How does a nanobody hold on to a surface that mixes greasy side chains, exposed backbone and negative charge? This site on a VOC domain-containing protein posed that problem: its strands carried methionine, valine and tyrosine, with glycines and acidic residues close by.

Target sequence: MKSLNNLECVTLFVDDLARARAFYESVFDARPIYSDAVCSVIGLGGVMVNLLQETEALQLVQPVVPAASSAGPRMLMTIRVGDVDDACERLRQNGVDLVNGPIDRPWGRRTAAFSDPSGHMWEIAQEIPS

Starting nanobody: QVQLVESGGGSVQPGESLRLSCQASGRNFDTFDFAWYRQAPGKQRELVARIDPLDVTEYGDSAWGRFTISRDNTRNTVYLQMTSLNVEDTAVYYCNGGEYRFFPSHKRGNYWGRGTQVTVSS

Modelled complex:
Amino acid sequence: MKSLNNLECVTLFVDDLARARAFYESVFDARPIYSDAVCSVIGLGGVMVNLLQETEALQLVQPVVPAASSAGPRMLMTIRVGDVDDACERLRQNGVDLVNGPIDRPWGRRTAAFSDPSGHMWEIAQEIPS
Amino acid sequence: QVQLVESGGGSVQPGESLRLSCQASGRNFDTFDFAWYRQAPGKQRELVARIDPLDVTEYGDSAWGRFTISRDNTRNTVYLQMTSLNVEDTAVYYCNGGEYRFFPSHKRGNYWGRGTQVTVSS
């Protein structure tokens, strides 16, 4: 291996693992491939998403102190969907309030964004046909 | 107790194909990484192929384009399909497996089979 080009896992620090687990199972319709007292792992395509209780995050990032969930987002993760409007309706049915959208963007996509209970931001996006 | 048992090795002529199997037993393997390594006489053990719990694969330089790793979680079996074999592929092939690391709650096991000989000769 000569390049840093294989994104294997994204670890999301969560302030309440039980709440995060319920959100991801319901909203993403994703059953964990692994779960214990401090983490739950789901697969999204070929990437693992590890929901990690934030009290365990120090072991990963010391000497840096993780930011609190109230600090605001520094990442946006995008999921490609076939129909953003349909996806938004399903989000509403699961009790998820949109942060923005659905809206047609000048770069040729229709997008909407939402947050998980720990402050991690997600975007759903579809290509707008020419 | 985790056990990995390889099979399917043997002697073949250059250009032929073989399929190796690795049967895993002793626990649930849904969260395991599996790999095939090989070791030729006088050489270091080298990675041939790896597969993670989401079926994402990685190949060593010598295997790329010719070998395919796959897994069947219902049979707890990992496969290595080898095609276009040449004499440099002669080695003992080892199955390797361990829990994919999910920090911090995981104790990573690292398990090896006893190996299966593959010999490519005229």

Every structure and outcome here was computed, not measured. Residues are numbered sequentially along each chain, without an antibody numbering scheme.

## Mutant 1: positions 32 and 105

Phe32 to Thr and Ser105 to Leu made the nanobody more likely to bind, by the model. In CDR3, Ser105 had only grazed target Tyr34, whereas leucine rested against target Cys9. The binder's Phe102 gained a backbone hydrogen bond to target Asn50, and its Pro104 left target Val38. Position 32 had no steady contact either way, though an indirect effect was possible. This became the current lead.

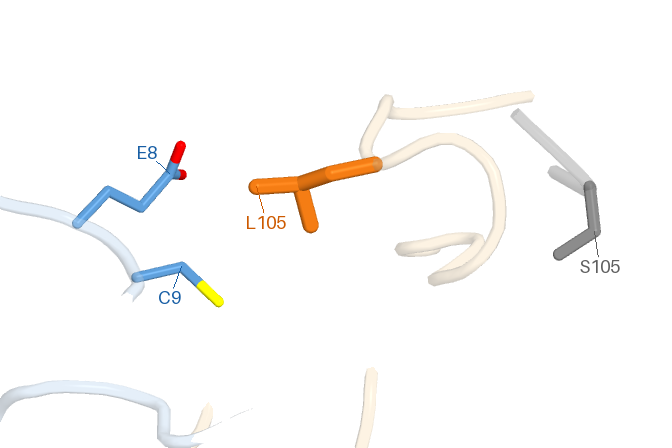
Ser105 to Leu near target Glu8 and Cys9, with the old binder overlaid on the new pose, the old side chain gray, the new one orange and the target blue. Here and below, any dashes link polar atoms that lie close in one sampled model; the text follows the consensus of the predictions, so the two can differ.

## Mutant 2: positions 54 and 103

With Leu54 to Lys and Phe103 to His, the model found binding far less likely and gave no reliable pose. Leu54, in CDR2, had nestled against target Ile33, Gly43, Gly46, Val47 and Met48, an uncharged patch that probably suited lysine poorly. Phe103, in CDR3, had touched target Val38, Leu52, Glu56, Gln59 and Leu60.

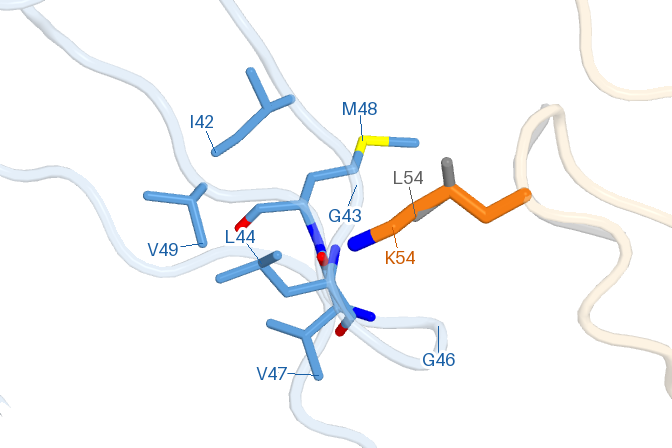
Leu54 to Lys, overlaid on the earlier pose beside target Gly43, Gly46, Val47 and Met48.

## Mutant 3: positions 54 and 102

Leu54 to Met and Phe102 to His made predicted binding far less likely, leaving the complex uncertain. In the current lead, Phe102 lay against target Tyr34, Val41 and Met48. A polar histidine may have matched these poorly, and methionine, though greasy, lacked leucine's branched shape.

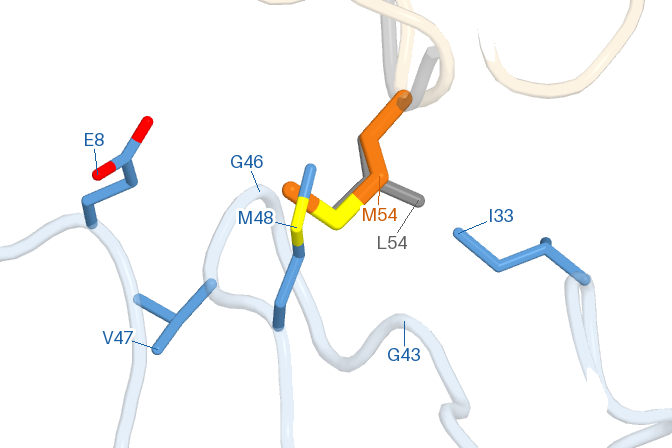
Leu54 to Met, overlaid on the earlier pose near target Ile33, Gly46 and Met48.

## Mutant 4: positions 54, 102 and 104

The mutant combining Leu54 to Ala, Phe102 to Leu and Pro104 to Gln was far less likely to bind, by the model. Pro104 had merely brushed target Leu60, so shrinking the two well-packed side chains seemed the likelier cause, though no dependable structure emerged to check.

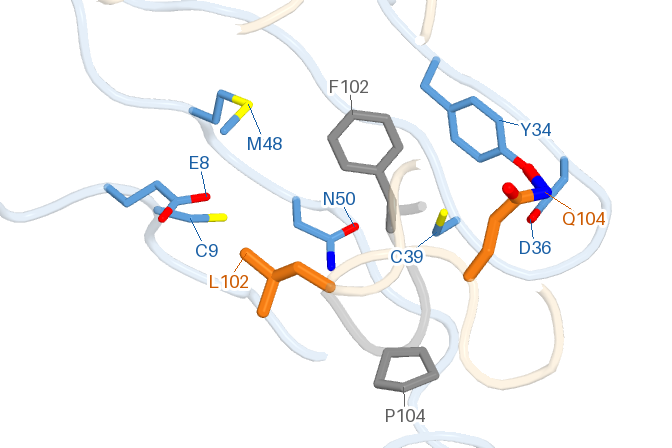
Phe102 to Leu and Pro104 to Gln, with target Tyr34, Met48 and Asn50.

## Mutant 5: positions 31, 54 and 102

After Thr31 to Ser, Leu54 to Met and Phe102 to Thr, the modelled likelihood of binding fell sharply. Thr31, in CDR1, and Phe102 had both leaned on target Tyr34. Trimming both plausibly left too little nonpolar surface against that ring, but the mutant could not be placed with confidence.

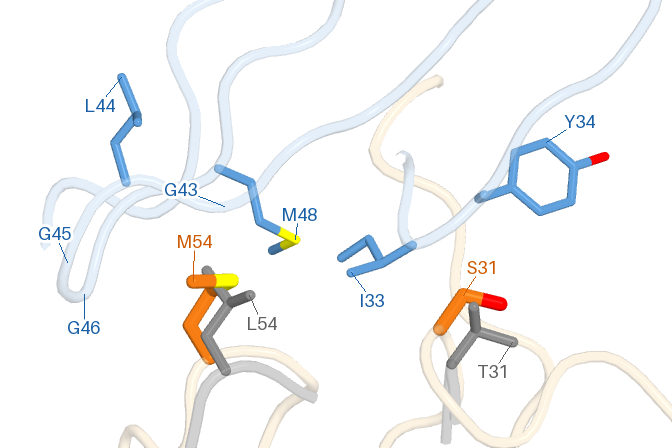
Leu54 to Met and Thr31 to Ser near target Ile33, Tyr34 and Met48.

## Mutant 6: positions 54, 56 and 104

Leu54 to Phe, Val56 to Met and Pro104 to Phe left the nanobody far less likely to bind in the model, with no clear pose. Leu54 and Val56 had both sat against target Gly46. Glycine lets a partner approach the backbone closely, so bulkier side chains may have pushed CDR2 away.

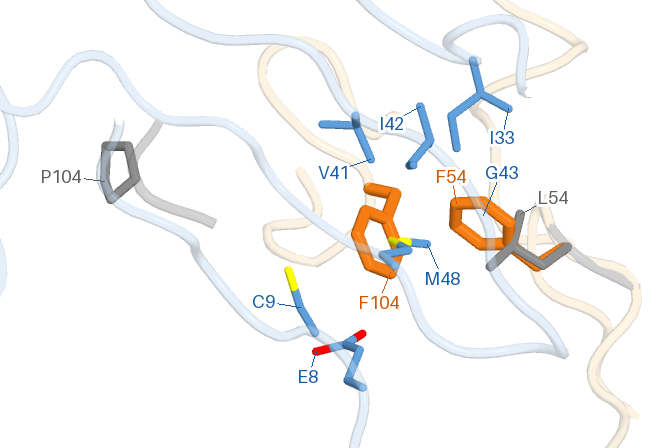
Leu54 to Phe and Pro104 to Phe, overlaid on the earlier pose with target Cys9, Ile33 and Met48.

## Mutant 7: positions 54, 100 and 102

The model rated Leu54 to Ile, Tyr100 to Arg and Phe102 to Leu as a combination far less likely to bind. All three original residues had touched target Met48, and Tyr100, in CDR3, had hydrogen-bonded to target Glu8. Reshaping so much around Met48 may have undone the fit; the new contacts were unresolved.

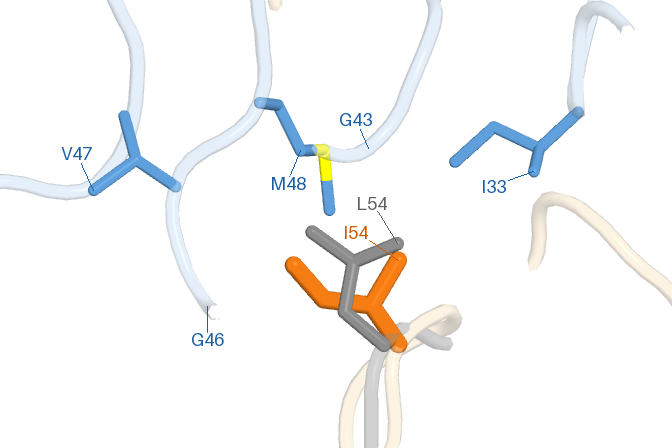
Leu54 to Ile beside target Gly43, Val47 and Met48.

## Mutant 8: positions 54 and 103

Pairing Leu54 to His with Phe103 to Arg made binding far less likely, by the model. Arginine might have complemented target Glu56, which Phe103 had touched, but no trustworthy pose supported that. Both edits put polar groups where hydrophobic ones had packed.

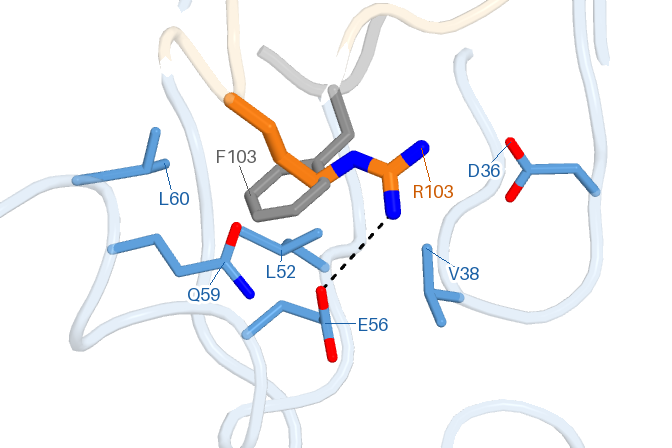
Phe103 to Arg among target Asp36, Leu52, Glu56 and Leu60.

## Mutant 9: positions 53, 54 and 105

Pro53 to Leu, Leu54 to Thr and Leu105 to Arg greatly lowered the predicted likelihood of binding, and the placement became uncertain. Pro53 and Leu54 had met target Met48, while Leu105 had met target Cys9. Losing the rigid proline could also have changed CDR2's shape.

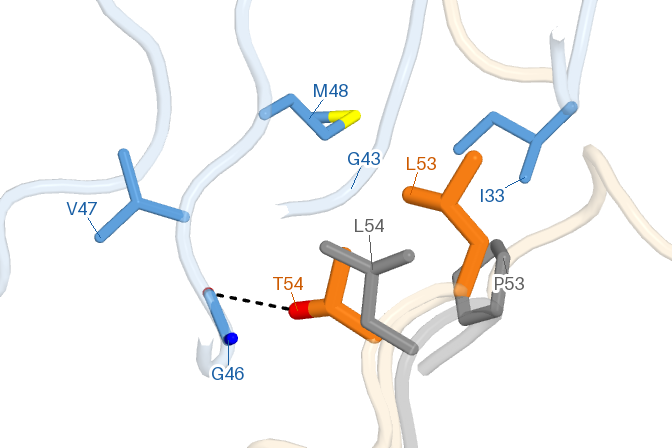
Leu54 to Thr and Pro53 to Leu near target Gly46, Val47 and Met48.

## Mutant 10: positions 99 and 103

With Glu99 to Gln and Phe103 to Ser, the nanobody was about as likely to bind as the current lead, by the model. Serine traded the ring's broad packing for a hydrogen bond to target Asp36 and contact with target Cys39, apparently an even exchange. The pose shifted, bringing binder Pro104 to target Gln59 and binder Leu105 from target Cys9 to Val38. Position 99 made no lasting contact. The current lead stayed.

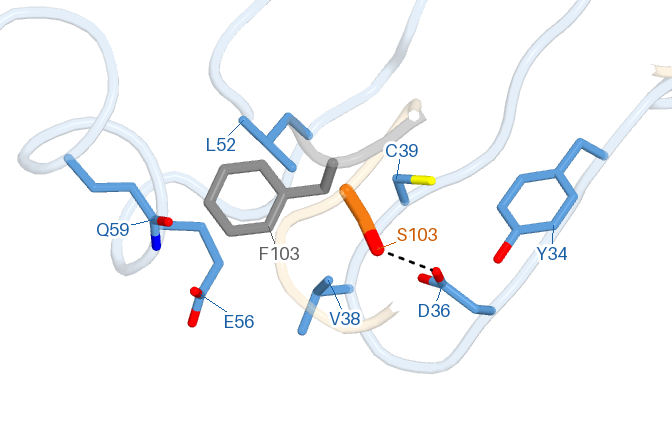
Phe103 to Ser with target Asp36, Val38, Cys39 and Glu56.

## Mutant 11: positions 56 and 100

Val56 to Leu and Tyr100 to Asn gave a mutant far less likely to bind, according to the model, and no convincing complex. Asparagine may have been too short to replace tyrosine against target Glu8 and Met48, or leucine too large beside target Gly46.

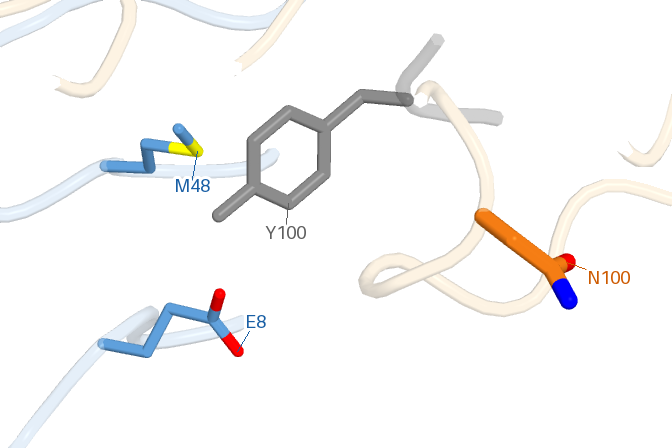
Tyr100 to Asn, overlaid on the earlier pose beside target Glu8 and Met48.

## Mutant 12: positions 54 and 103

Under Leu54 to Trp and Phe103 to Lys, predicted binding became far less likely. Tryptophan plausibly overfilled leucine's place by target Gly43 and Gly46, while lysine brought charge toward target Leu52 and Leu60. Without a credible pose, neither explanation could be checked.

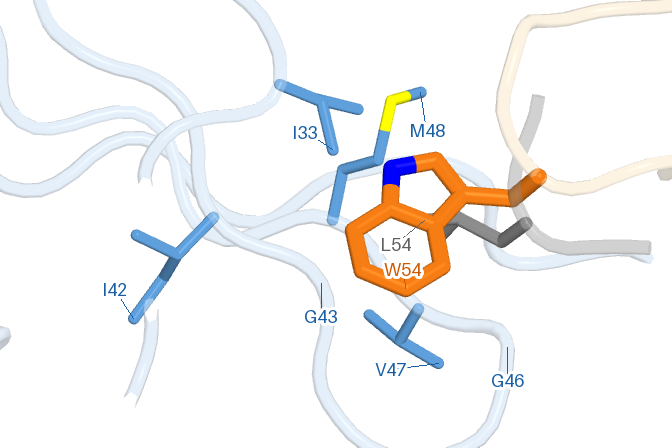
Leu54 to Trp near target Ile33, Gly43, Gly46 and Met48.

## Mutant 13: positions 103, 104 and 106

Phe103 to Ser, Pro104 to Ser and His106 to Asn together made binding more likely, by the model. Ser103 again hydrogen-bonded to target Asp36 and touched Cys39. Where proline had skimmed target Leu60, Ser104 hydrogen-bonded to target Glu56 through both backbone and side chain. Asn106 reached target Tyr34, whereas histidine had lacked a steady partner.

Binder Leu105 moved from target Cys9 onto Asp36, Ala37 and Val38, and binder Pro53 lost target Met48. Since Ser103 had brought no net gain in mutant 10, its new neighbours probably contributed. This became the current lead.

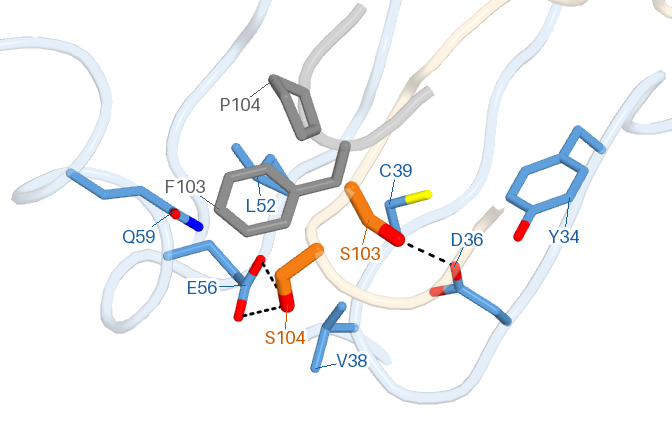
Phe103 to Ser and Pro104 to Ser with target Asp36, Cys39 and Glu56.

## Mutant 14: positions 31 and 100

Thr31 to Ile and Tyr100 to His raised the modelled likelihood of binding. Isoleucine kept the contact with target Tyr34, perhaps offering a greasier partner. Histidine still lay against target Glu8 and Met48 but lost tyrosine's hydrogen bond, and binder Asp33 now sat near the like-charged Glu8. The contacts did not readily explain the gain. Both edits entered the current lead.

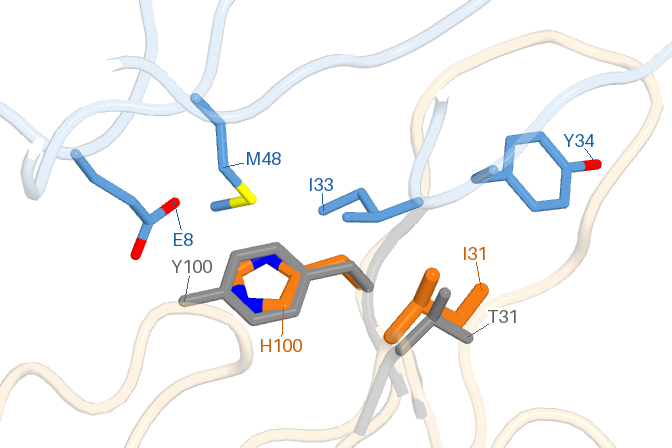
Tyr100 to His and Thr31 to Ile near target Glu8, Tyr34 and Met48.

## Mutant 15: positions 100 and 105

His100 to Arg with Leu105 to Asp was far less likely to bind, by the model. Arginine kept histidine's contacts and added a salt bridge to target Glu8. Aspartate still touched target Val38, but replaced leucine's packing against Asp36 and Ala37 with a negative charge beside Asp36. That repulsion and lost packing were the likelier culprits.

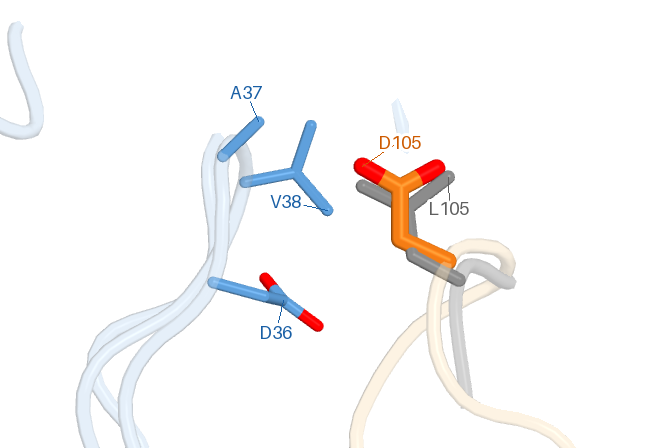
Leu105 to Asp beside target Asp36, Ala37 and Val38.

## Mutant 16: positions 56 and 102

Val56 to Ile and Phe102 to Ala steeply reduced the predicted likelihood of binding, leaving no dependable pose. Alanine could hardly have filled the ring's place against target Tyr34, Val41, Met48 and Asn50, although extra bulk at target Gly46 may also have hurt.

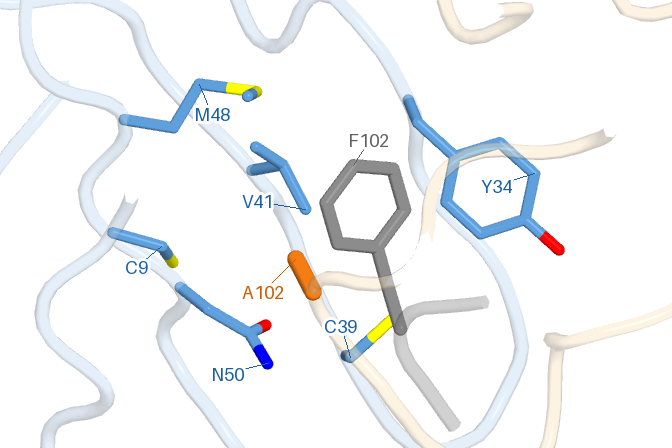
Phe102 to Ala among target Tyr34, Val41, Met48 and Asn50.

## Mutant 17: positions 98, 100 and 108

Gly98 to Phe, His100 to Arg and Arg108 to Pro left the modelled likelihood of binding essentially unchanged. CDR3 positions 98 and 108 had no steady target contact before or after. Arg100 again formed a salt bridge with target Glu8, while binder Phe102 lost its packing against target Asn50. Arginine thus seemed tolerable, pointing further toward Asp105 in mutant 15. The current lead was kept.

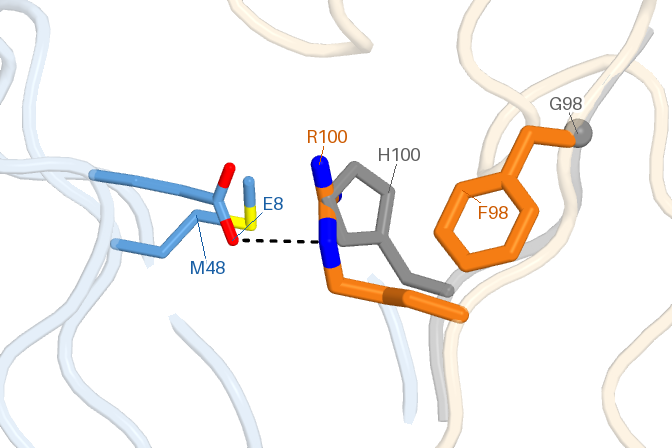
His100 to Arg and Gly98 to Phe with target Glu8 and Met48.

## What this target wanted

The best design was mutant 14, far more likely to bind than the start, by the model. It carried Thr31 to Ile, Phe32 to Thr, Tyr100 to His, Phe103 to Ser, Pro104 to Ser, Ser105 to Leu and His106 to Asn.

Final sequence: QVQLVESGGGSVQPGESLRLSCQASGRNFDITDFAWYRQAPGKQRELVARIDPLDVTEYGDSAWGRFTISRDNTRNTVYLQMTSLNVEDTAVYYCNGGEHRFSSLNKRGNYWGRGTQVTVSS

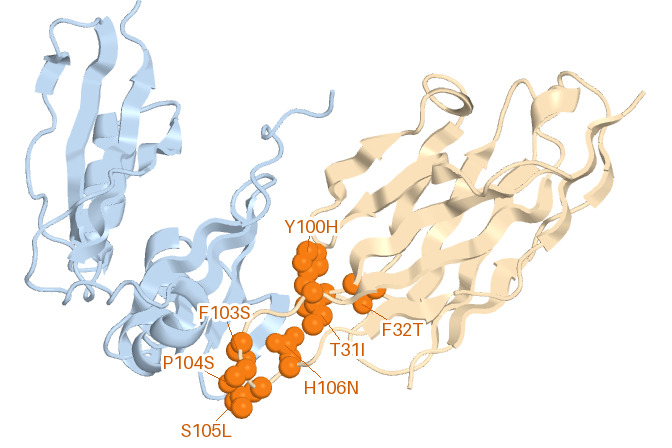
The final complex, with the target pale blue, the binder pale orange and side chains changed from the start as orange spheres.

The predictions favored a hydrophobic centre: binder Leu54 and Val56 against the target's glycine-rich turn, and binder Phe102 against target Tyr34, Val41 and Met48. Every mutant that altered one of these fared far worse, even with conservative replacements, though none was edited alone.

Around that centre, they favored small hydrogen-bonding side chains at binder positions 103 and 104, facing target Asp36 and Glu56, along with Leu105 against target Ala37 and Val38. The binder's Ile31 and Asn106 both met target Tyr34, and position 100 accepted tyrosine, histidine or arginine against target Glu8 and Met48. The predictions argued against resizing the central side chains, making them polar, or placing a negative charge beside target Asp36.